The target is a DUF1311 domain-containing protein from Morganellaceae.

Target sequence: MMKKYLASIMFPLLISSPLAIADTKQDEQYNNLKPIASDIFKRSVALAEGADDSYQSLKYTDDKTVWRKARDERRALSVDEKKLGDGLSSPFRYCIHLSAQSRLLWGQAIPEGKIDVSTFKSYLTAKKDCEDQLNNPPEDKSNLRAVEL

Starting minibinder sequence: LKARALINEDAPDVKIEVKLNGPTFVTLTITFPDGSRTVKRTFRHDPDDDLAFAKVEYFDPDGDDDDDADDAPVTPFEVLVER

Computed backbone of the complex, before any changes:
Amino acid sequence: MMKKYLASIMFPLLISSPLAIADTKQDEQYNNLKPIASDIFKRSVALAEGADDSYQSLKYTDDKTVWRKARDERRALSVDEKKLGDGLSSPFRYCIHLSAQSRLLWGQAIPEGKIDVSTFKSYLTAKKDCEDQLNNPPEDKSNLRAVEL
Amino acid sequence: LKARALINEDAPDVKIEVKLNGPTFVTLTITFPDGSRTVKRTFRHDPDDDLAFAKVEYFDPDGDDDDDADDAPVTPFEVLVER
């Protein structure tokens, strides 16, 4: 006896669910990647918004622990973002871009003690776009296509 | 230099050229159909990273200027540069 659902014709309903495989595969990929993307979002924001603290620690103290921790996190982010997939086709591509912009922003703050305005604007845009992807699963119908240049 | 773009299907049929300007800058040159309009965007790239990302925005130059609607920039494509 199959596990009964309600008023349902058990077997046909189950078959109908698998027939939406294309949408189900996208949903499954999104759901599997979302915890990773959320982690990368939080870490990227912390790295970028902690950049001034890293600079002050490096410049004004003999203890470089804060700076080294941030540097090591920068390197870890560059590895972990690859878990999200391709930079154009990933359902969390903007979280990959956020990781990259956060690392770039941090790297600017350390050598010169100032943040490039255009890099900061790019960071803010990527932050918003990554957050939007975390909150809004993709739809089937994409008007977007990838091309090689 | 490898470059790929994510393009809206409704976007103009533009030609996109990508050039490295030293170790830390990437320049996009975007030429609209018939060469009547050229847009350049330059952005920073960490030479230790494989990725540089840009969004390109433009306003419709002949546009139906609808004062009632927001004139938000249109972003017809996103460019990813891999090195």

All structures and binding outcomes described here are computed predictions rather than measurements.

In the Asn8Lys/Phe53Tyr/Leu80Glu variant, the binder's predicted hold on the target is stronger, and this sequence replaces the starting design as the reference. Lys8 packs against target Leu144, which Asn8 only grazed. Tyr53 keeps target His97 and exchanges Tyr94 for Gly87 and Ile96. Glu80 retains target Leu88 but approaches the like-charged Asp86, as binder Glu82 ceases to. The new packing may outweigh that repulsion.

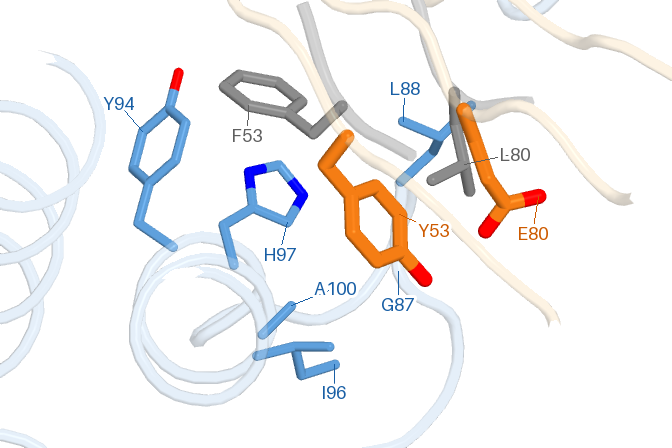
Phe53Tyr and Leu80Glu near target Gly87, Leu88, Ile96 and His97, with old side chains gray, new ones orange and target residues blue. Dashes in these pictures mark polar contacts in a single prediction; the text goes by what most predictions agree on, which may be fewer bonds.

Once Ile7Arg, Arg44Glu and Asp46Leu are introduced, the binder is predicted to bind far more loosely, and the reference stands. No reliable complex emerges. Arg44 formed salt bridges with target Glu112 and Asp116, and Asp46 with target Arg74. Reversing one charge and removing the other plausibly undoes this pairing, while Arg7 replaces hydrophobic packing on target Val147.

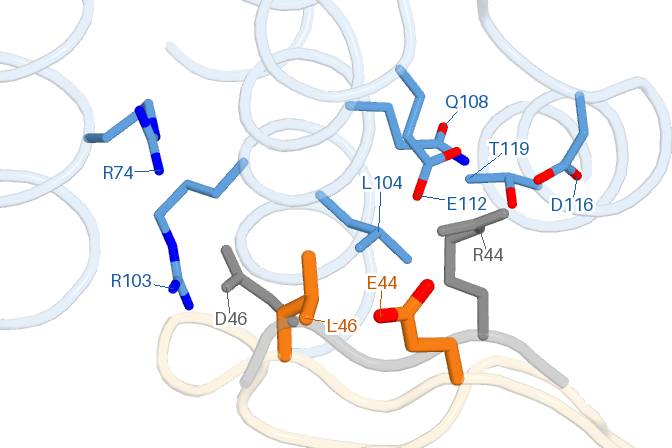
Arg44Glu and Asp46Leu, overlaid on the reference pose, near target Arg74, Glu112 and Asp116.

With Ile7Val, Ala11Gly, Val26Ala and Tyr58Val, the modelled binder binds more tightly and becomes the reference. Val7, in the first strand, preserves the backbone hydrogen bond to target Arg145 and now packs on that residue as well as Val147. Its branched side chain suits a strand, but the contacts explain little else, since the other three positions make no lasting target contact.

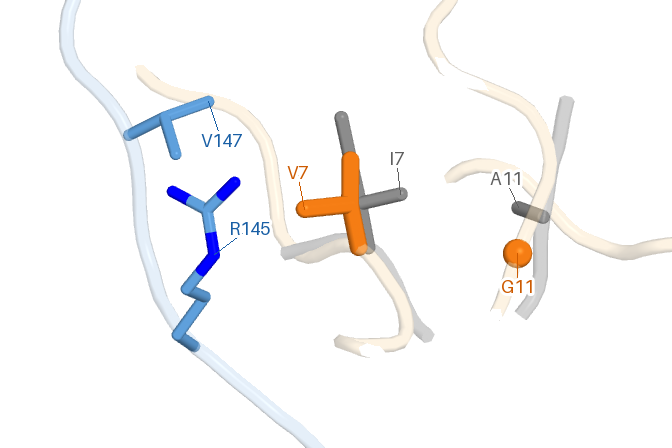
Ile7Val and Ala11Gly with target Arg145 and Val147.

In the Asp10Lys/Arg44Pro/Glu78Asp variant, the predicted hold is much weaker, so the reference is kept. The binder cannot be placed with confidence. Asp10 hydrogen-bonded to target Asn143, Arg44 paired with target Glu112, and Glu78 engaged target Arg93 and Tyr94. Proline may disrupt the fourth strand, and the shorter Asp78 may not reach its partners.

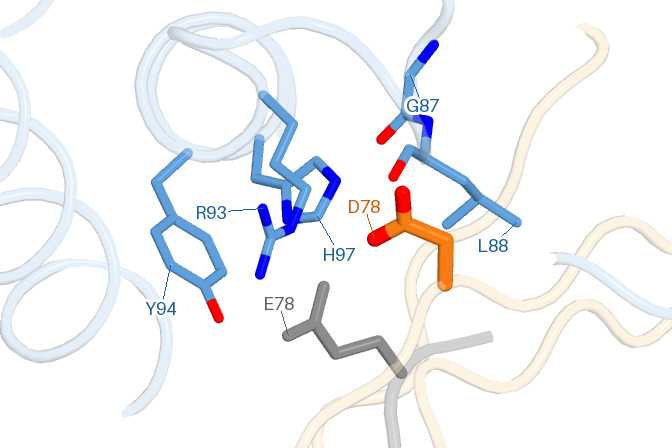
Glu78Asp, overlaid on the reference pose, near target Arg93 and Tyr94.

Once Ala3Asp, Glu9Met and Arg44Val are made, computed binding is far looser, and they are discarded. The pose becomes uncertain. Asp3 puts a charge where alanine packed on target Leu149, Met9 alters a loop residue lying against target Asn143 and Arg145, and Val44 cannot form a salt bridge with target Glu112.

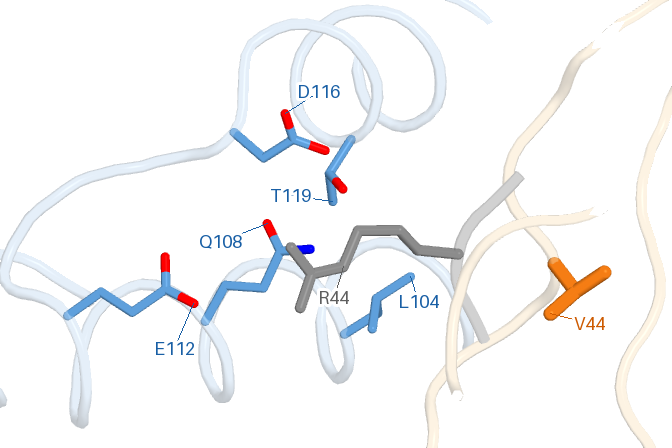
Arg44Val, overlaid on the reference pose, near target Gln108, Glu112 and Asp116.

With Asp10Glu, Asp49Ile and Glu80Asp, the binder is expected to bind far more loosely than the reference, which is retained. No dependable pose is found. Two substitutions merely alter the length of an acidic side chain, whereas Ile49 removes the charge that paired with target Arg103. That loss is a plausible cause, though it is not isolated.

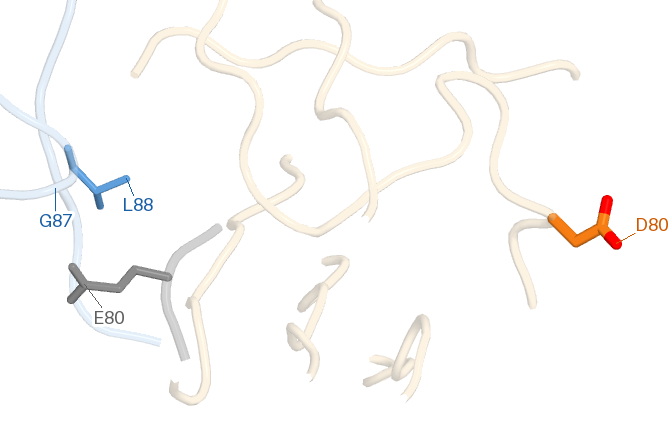
Glu80Asp, overlaid on the reference pose, beside target Gly87 and Leu88.

In the Ile16Leu/Asn21Asp/Phe77Val variant, the predicted hold is stronger, and all three substitutions are carried forward. Leu16, in the second strand, packs on target Leu149 as isoleucine did, and positions 21 and 77 have no persistent target contact. Binder Val18 replaces Ala5 against Leu149, and binder Tyr53 reaches target Ala100, suggesting a subtle repacking.

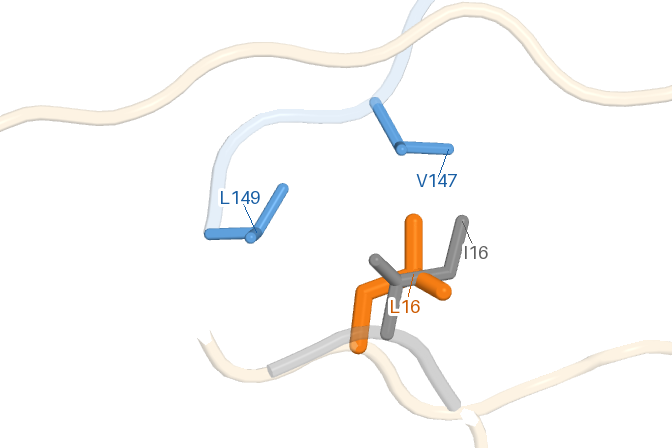
Ile16Leu beside target Val147 and Leu149.

Once Leu16Ile and Glu80Phe are introduced, modelled binding is much looser, and the reference stays. Ile16 still contacts target Leu149. Phe80 removes the like-charge pairing with target Asp86 and packs on Gly87, Leu88 and His97, but binder Tyr53 loses target Gly87 and Ile96. The new ring may crowd the tyrosine, although the reversion at position 16 could also contribute.

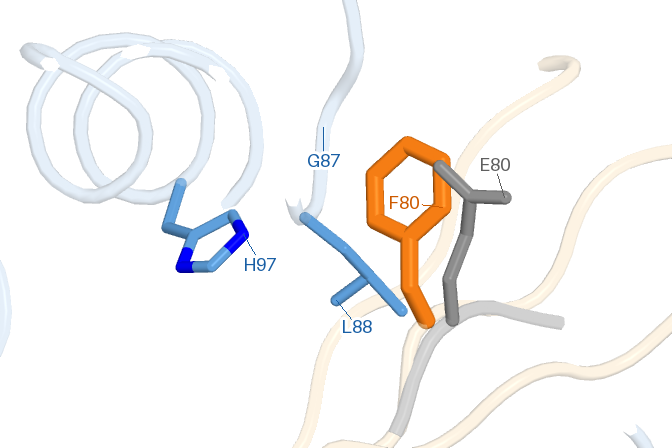
Glu80Phe among target Gly87, Leu88 and His97.

With Glu9Val, Leu16Phe and Glu17Trp, the binder is predicted to bind far more loosely, leaving the reference in place. Its position on the target is unresolved. Glu9 lay along target Asn143 to Arg145, where valine offers less reach and no charge, and two aromatic rings may be too bulky near target Leu149.

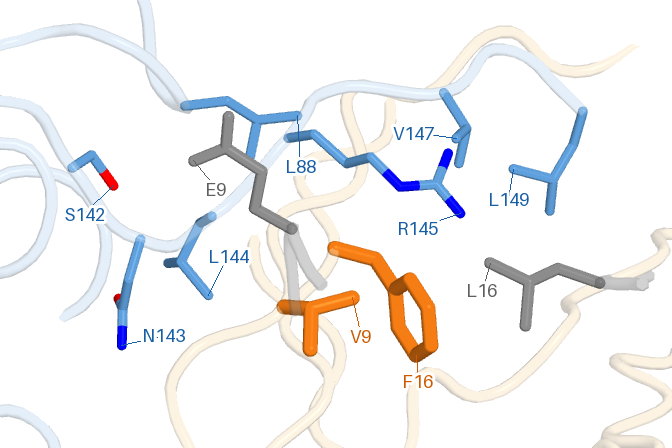
Glu9Val and Leu16Phe, overlaid on the reference pose, near target Asn143, Arg145 and Leu149.

In the Leu6Val/Glu17Leu variant, the computed hold is much weaker, and neither substitution is kept. The model yields no trustworthy complex. Leu6 packed among target Leu88, Arg93, Leu144 and Ala146, whereas Glu17 only brushed target Leu149. The likelier explanation is that valine is too short to fill the leucine's site.

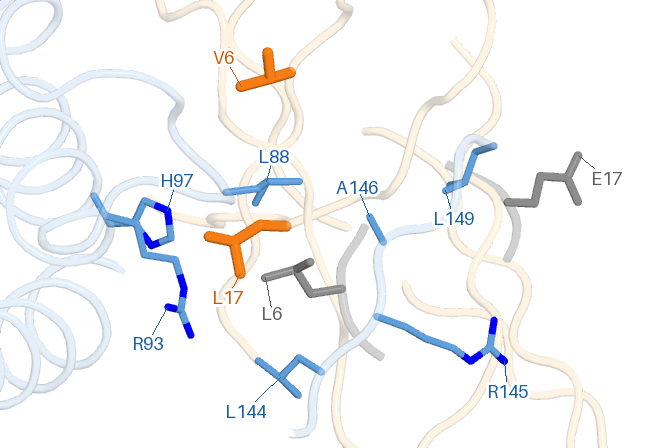
Leu6Val and Glu17Leu, overlaid on the reference pose, with target Leu88, Arg93, Leu144 and Leu149.

Once Arg4Lys, Leu6Lys, Lys8Pro and Leu16Ile are combined, predicted binding is far looser, and the reference is unchanged. Lys4 keeps the salt bridge to target Asp86 but loses packing on Leu88. Lys6 loses target Arg93 and brings a charge into a largely hydrophobic site, which is probably costly. Pro8 gains a backbone hydrogen bond to target Arg145 and Ile16 adds target Val147, evidently without compensating.

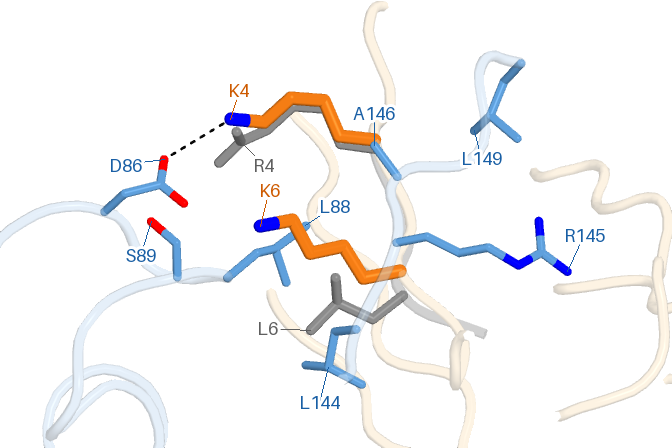
Leu6Lys and Arg4Lys near target Asp86, Leu88, Leu144 and Ala146.

With Ala5Glu, Val7Pro, Glu9Asp and Glu17Asp, the modelled binder binds much more loosely, and the variant is set aside. No convincing pose remains. Binder residues 5, 7 and 9 made backbone hydrogen bonds to target Val147, Arg145 and Asn143, respectively. Proline lacks an amide hydrogen and may break this strand pairing.

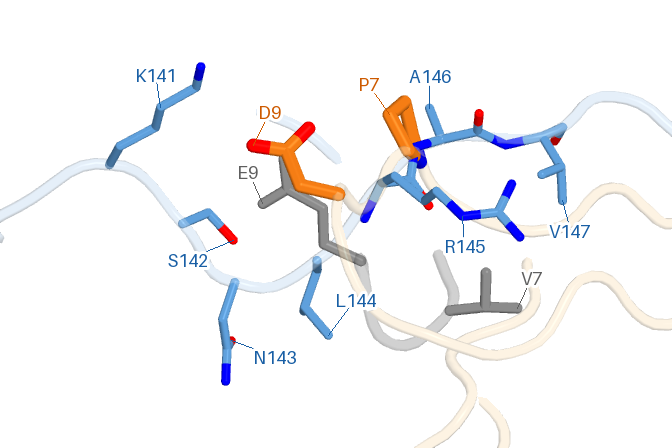
Glu9Asp and Val7Pro, overlaid on the reference pose, along target Asn143 to Val147.

In the Lys55Leu/Glu78His variant, the predicted hold is far weaker, so the reference persists. The binding mode is uncertain. Lys55 paired with target Asp129, and Glu78 paired with target Arg93 while hydrogen-bonding to Tyr94. Neither replacement supplies the matching charge, which probably accounts for the loss.

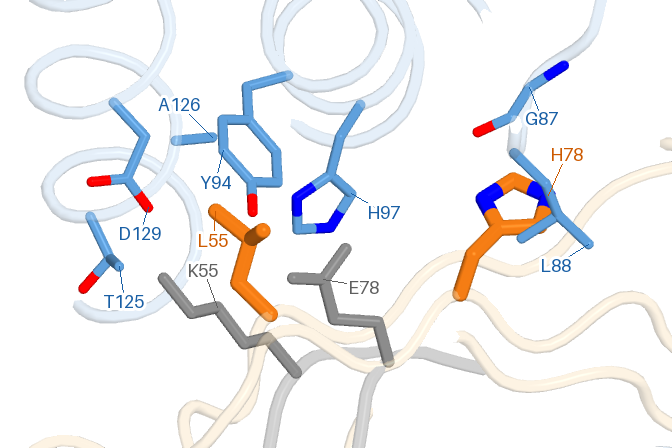
Glu78His and Lys55Leu near target Tyr94, His97 and Asp129.

Once Leu6Asp, Glu9Trp and Val18Asp are made, binding is expected to be much looser, and they are dropped. The binder finds no well-defined position. Carboxylates replace hydrophobic residues that packed on target Leu88 and Leu149, where shedding water would be costly, and Trp9 adds bulk beside target Asn143.

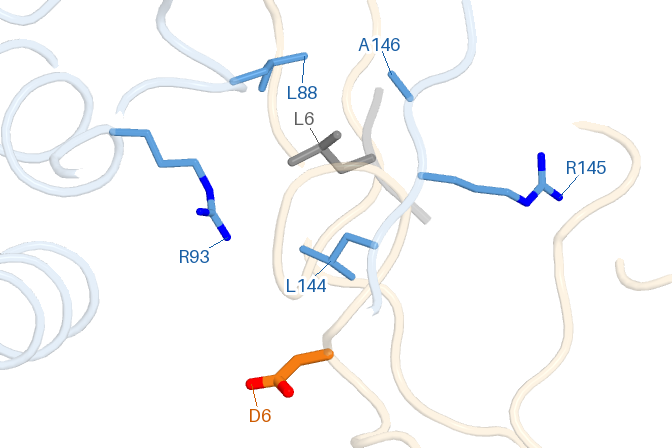
Leu6Asp, overlaid on the reference pose, among target Leu88, Arg93, Leu144 and Ala146.

With Ala5Tyr and Lys55Ile, the binder is computed to bind far more loosely than the reference, which remains. The complex is not reliably modelled. Tyrosine may be too large where Ala5 pairs with the backbone of target Val147, and Ile55 forfeits the salt bridge to target Asp129.

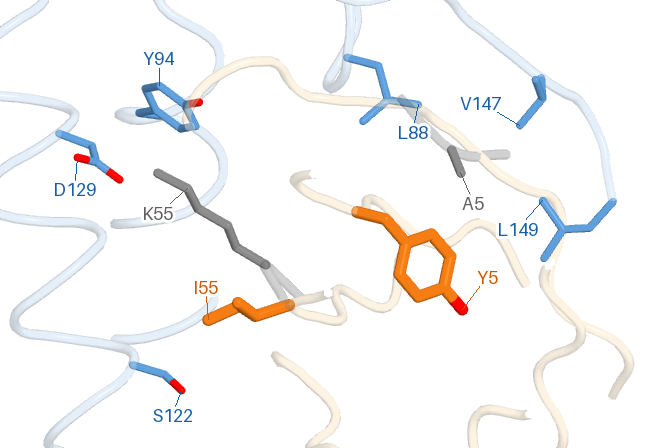
Ala5Tyr and Lys55Ile, overlaid on the reference pose, near target Asp129, Val147 and Leu149.

In the Glu9Thr/Pro12Ala/Leu16Met/Glu78Gly variant, the predicted hold is much weaker, and nothing is carried forward. The pose is again doubtful. Gly78 removes the side chain that engaged target Arg93 and Tyr94, an evident candidate for the loss, but the changes near target Asn143, Arg145 and Leu149 may share responsibility.

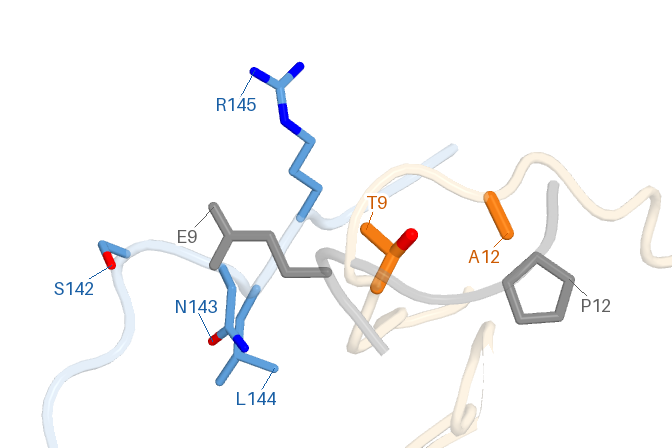
Glu9Thr and Pro12Ala beside target Ser142 to Arg145.

Once Glu9Ser, Leu16Val and Lys55Gln are introduced, modelled binding is far looser, and the reference is retained. Ser9 adds hydrogen bonds to the target backbone from Ser142 to Leu144, and Val16 still packs on target Leu149. Gln55 reduces the salt bridge with target Asp129 to a hydrogen bond, suggesting that polar contacts alone may not replace the lost charges.

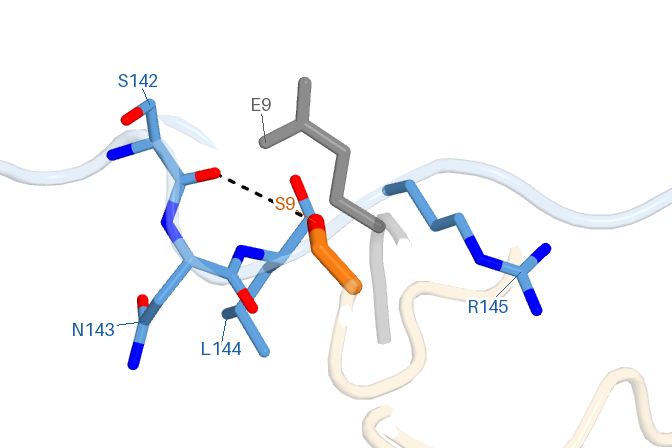
Glu9Ser beside target Ser142, Asn143, Leu144 and Arg145.

With Leu6Met, Leu16Val and Glu78Phe, the binder is predicted to bind much more loosely, and the variant is not adopted. Val16 keeps target Leu149, and Phe78 packs on target Tyr94, His97 and Leu144. However, the salt bridge to target Arg93 and the hydrogen bond to Tyr94 disappear, and Met6 also loses Arg93. Added hydrophobic contact appears a poor exchange for these interactions.

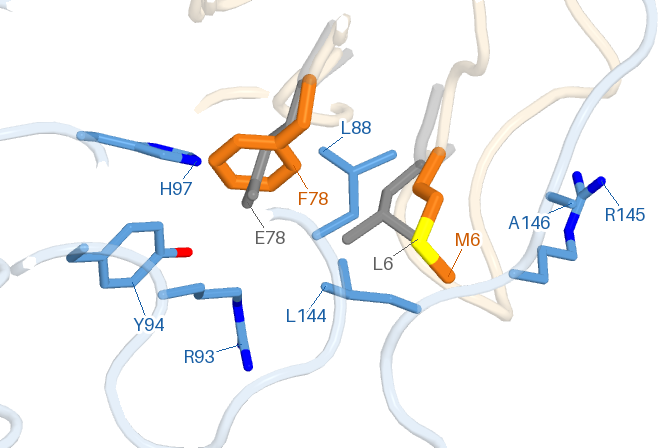
Leu6Met and Glu78Phe near target Leu88, Arg93, Tyr94 and His97.

In the His45Leu/Asp62Gly variant, the predicted hold is stronger, and it becomes the reference. Leu45, like the histidine, only skims target Leu104, and position 62 makes no stable contact. Nearby, binder Asp46 gains packing on Leu104 and binder Asp48 a salt bridge with target Arg74, although binder Arg44 loses target Glu112. The benefit may be indirect, through a repositioned loop.

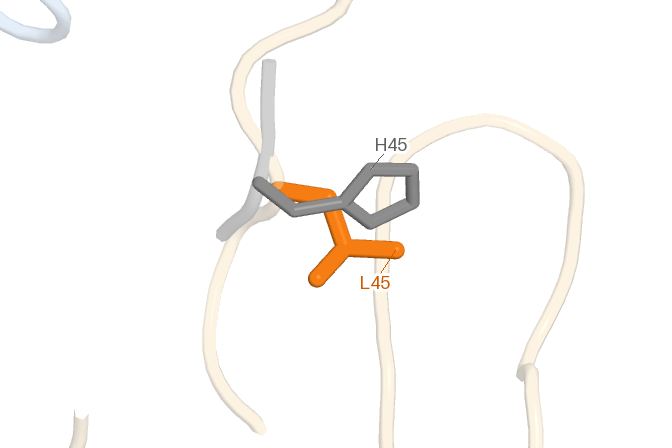
His45Leu, with no target residue close enough to be drawn.

This variant is the best design overall, with a confidently modelled interface and predicted binding far stronger than that of the starting design.

Final sequence: LKARALVKEDGPDVKLEVKLDGPTFATLTITFPDGSRTVKRTFRLDPDDDLAYAKVEVFDPGGDDDDDADDAPVTPVEVEVER

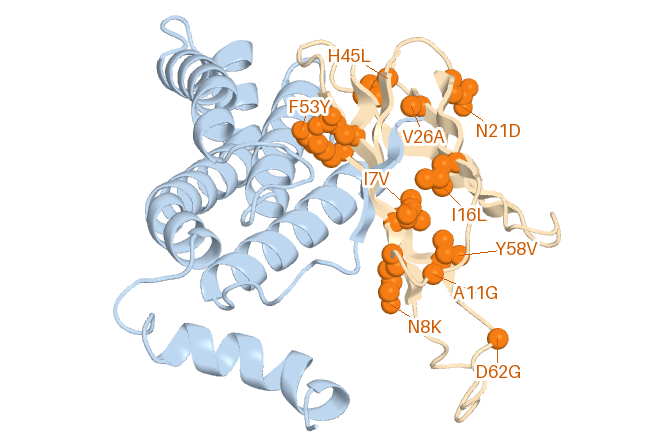
The final complex, with the target pale blue, the binder pale orange and side chains that differ from the start as orange spheres.

The predictions favor a binder whose residues 3, 5, 7 and 9 pair through their backbone with target Leu149, Val147, Arg145 and Asn143. They favor small alanines at binder positions 3 and 5, valine at 7, glutamate at 9, leucine at 6 against target Leu88, Arg93 and Ala146, and leucine at 16 against target Leu149. Binder Tyr53 covers target Gly87, Ile96, His97 and Ala100.

Around this packing, the models favor complementary charges: binder Arg4 with target Asp86, Asp13 with Arg145, Arg44 with Asp116 or Glu112, Asp46 and Asp48 with Arg74, Asp49 with Arg103, Lys55 with Asp129, and Glu78 with Arg93. They disfavor removing these charges, placing proline in the pairing strand, putting a charge or a shorter side chain at binder position 6, and adding aromatic bulk at 5, 16, 78 or 80. Because every variant combines substitutions, these preferences remain inferences rather than isolated effects.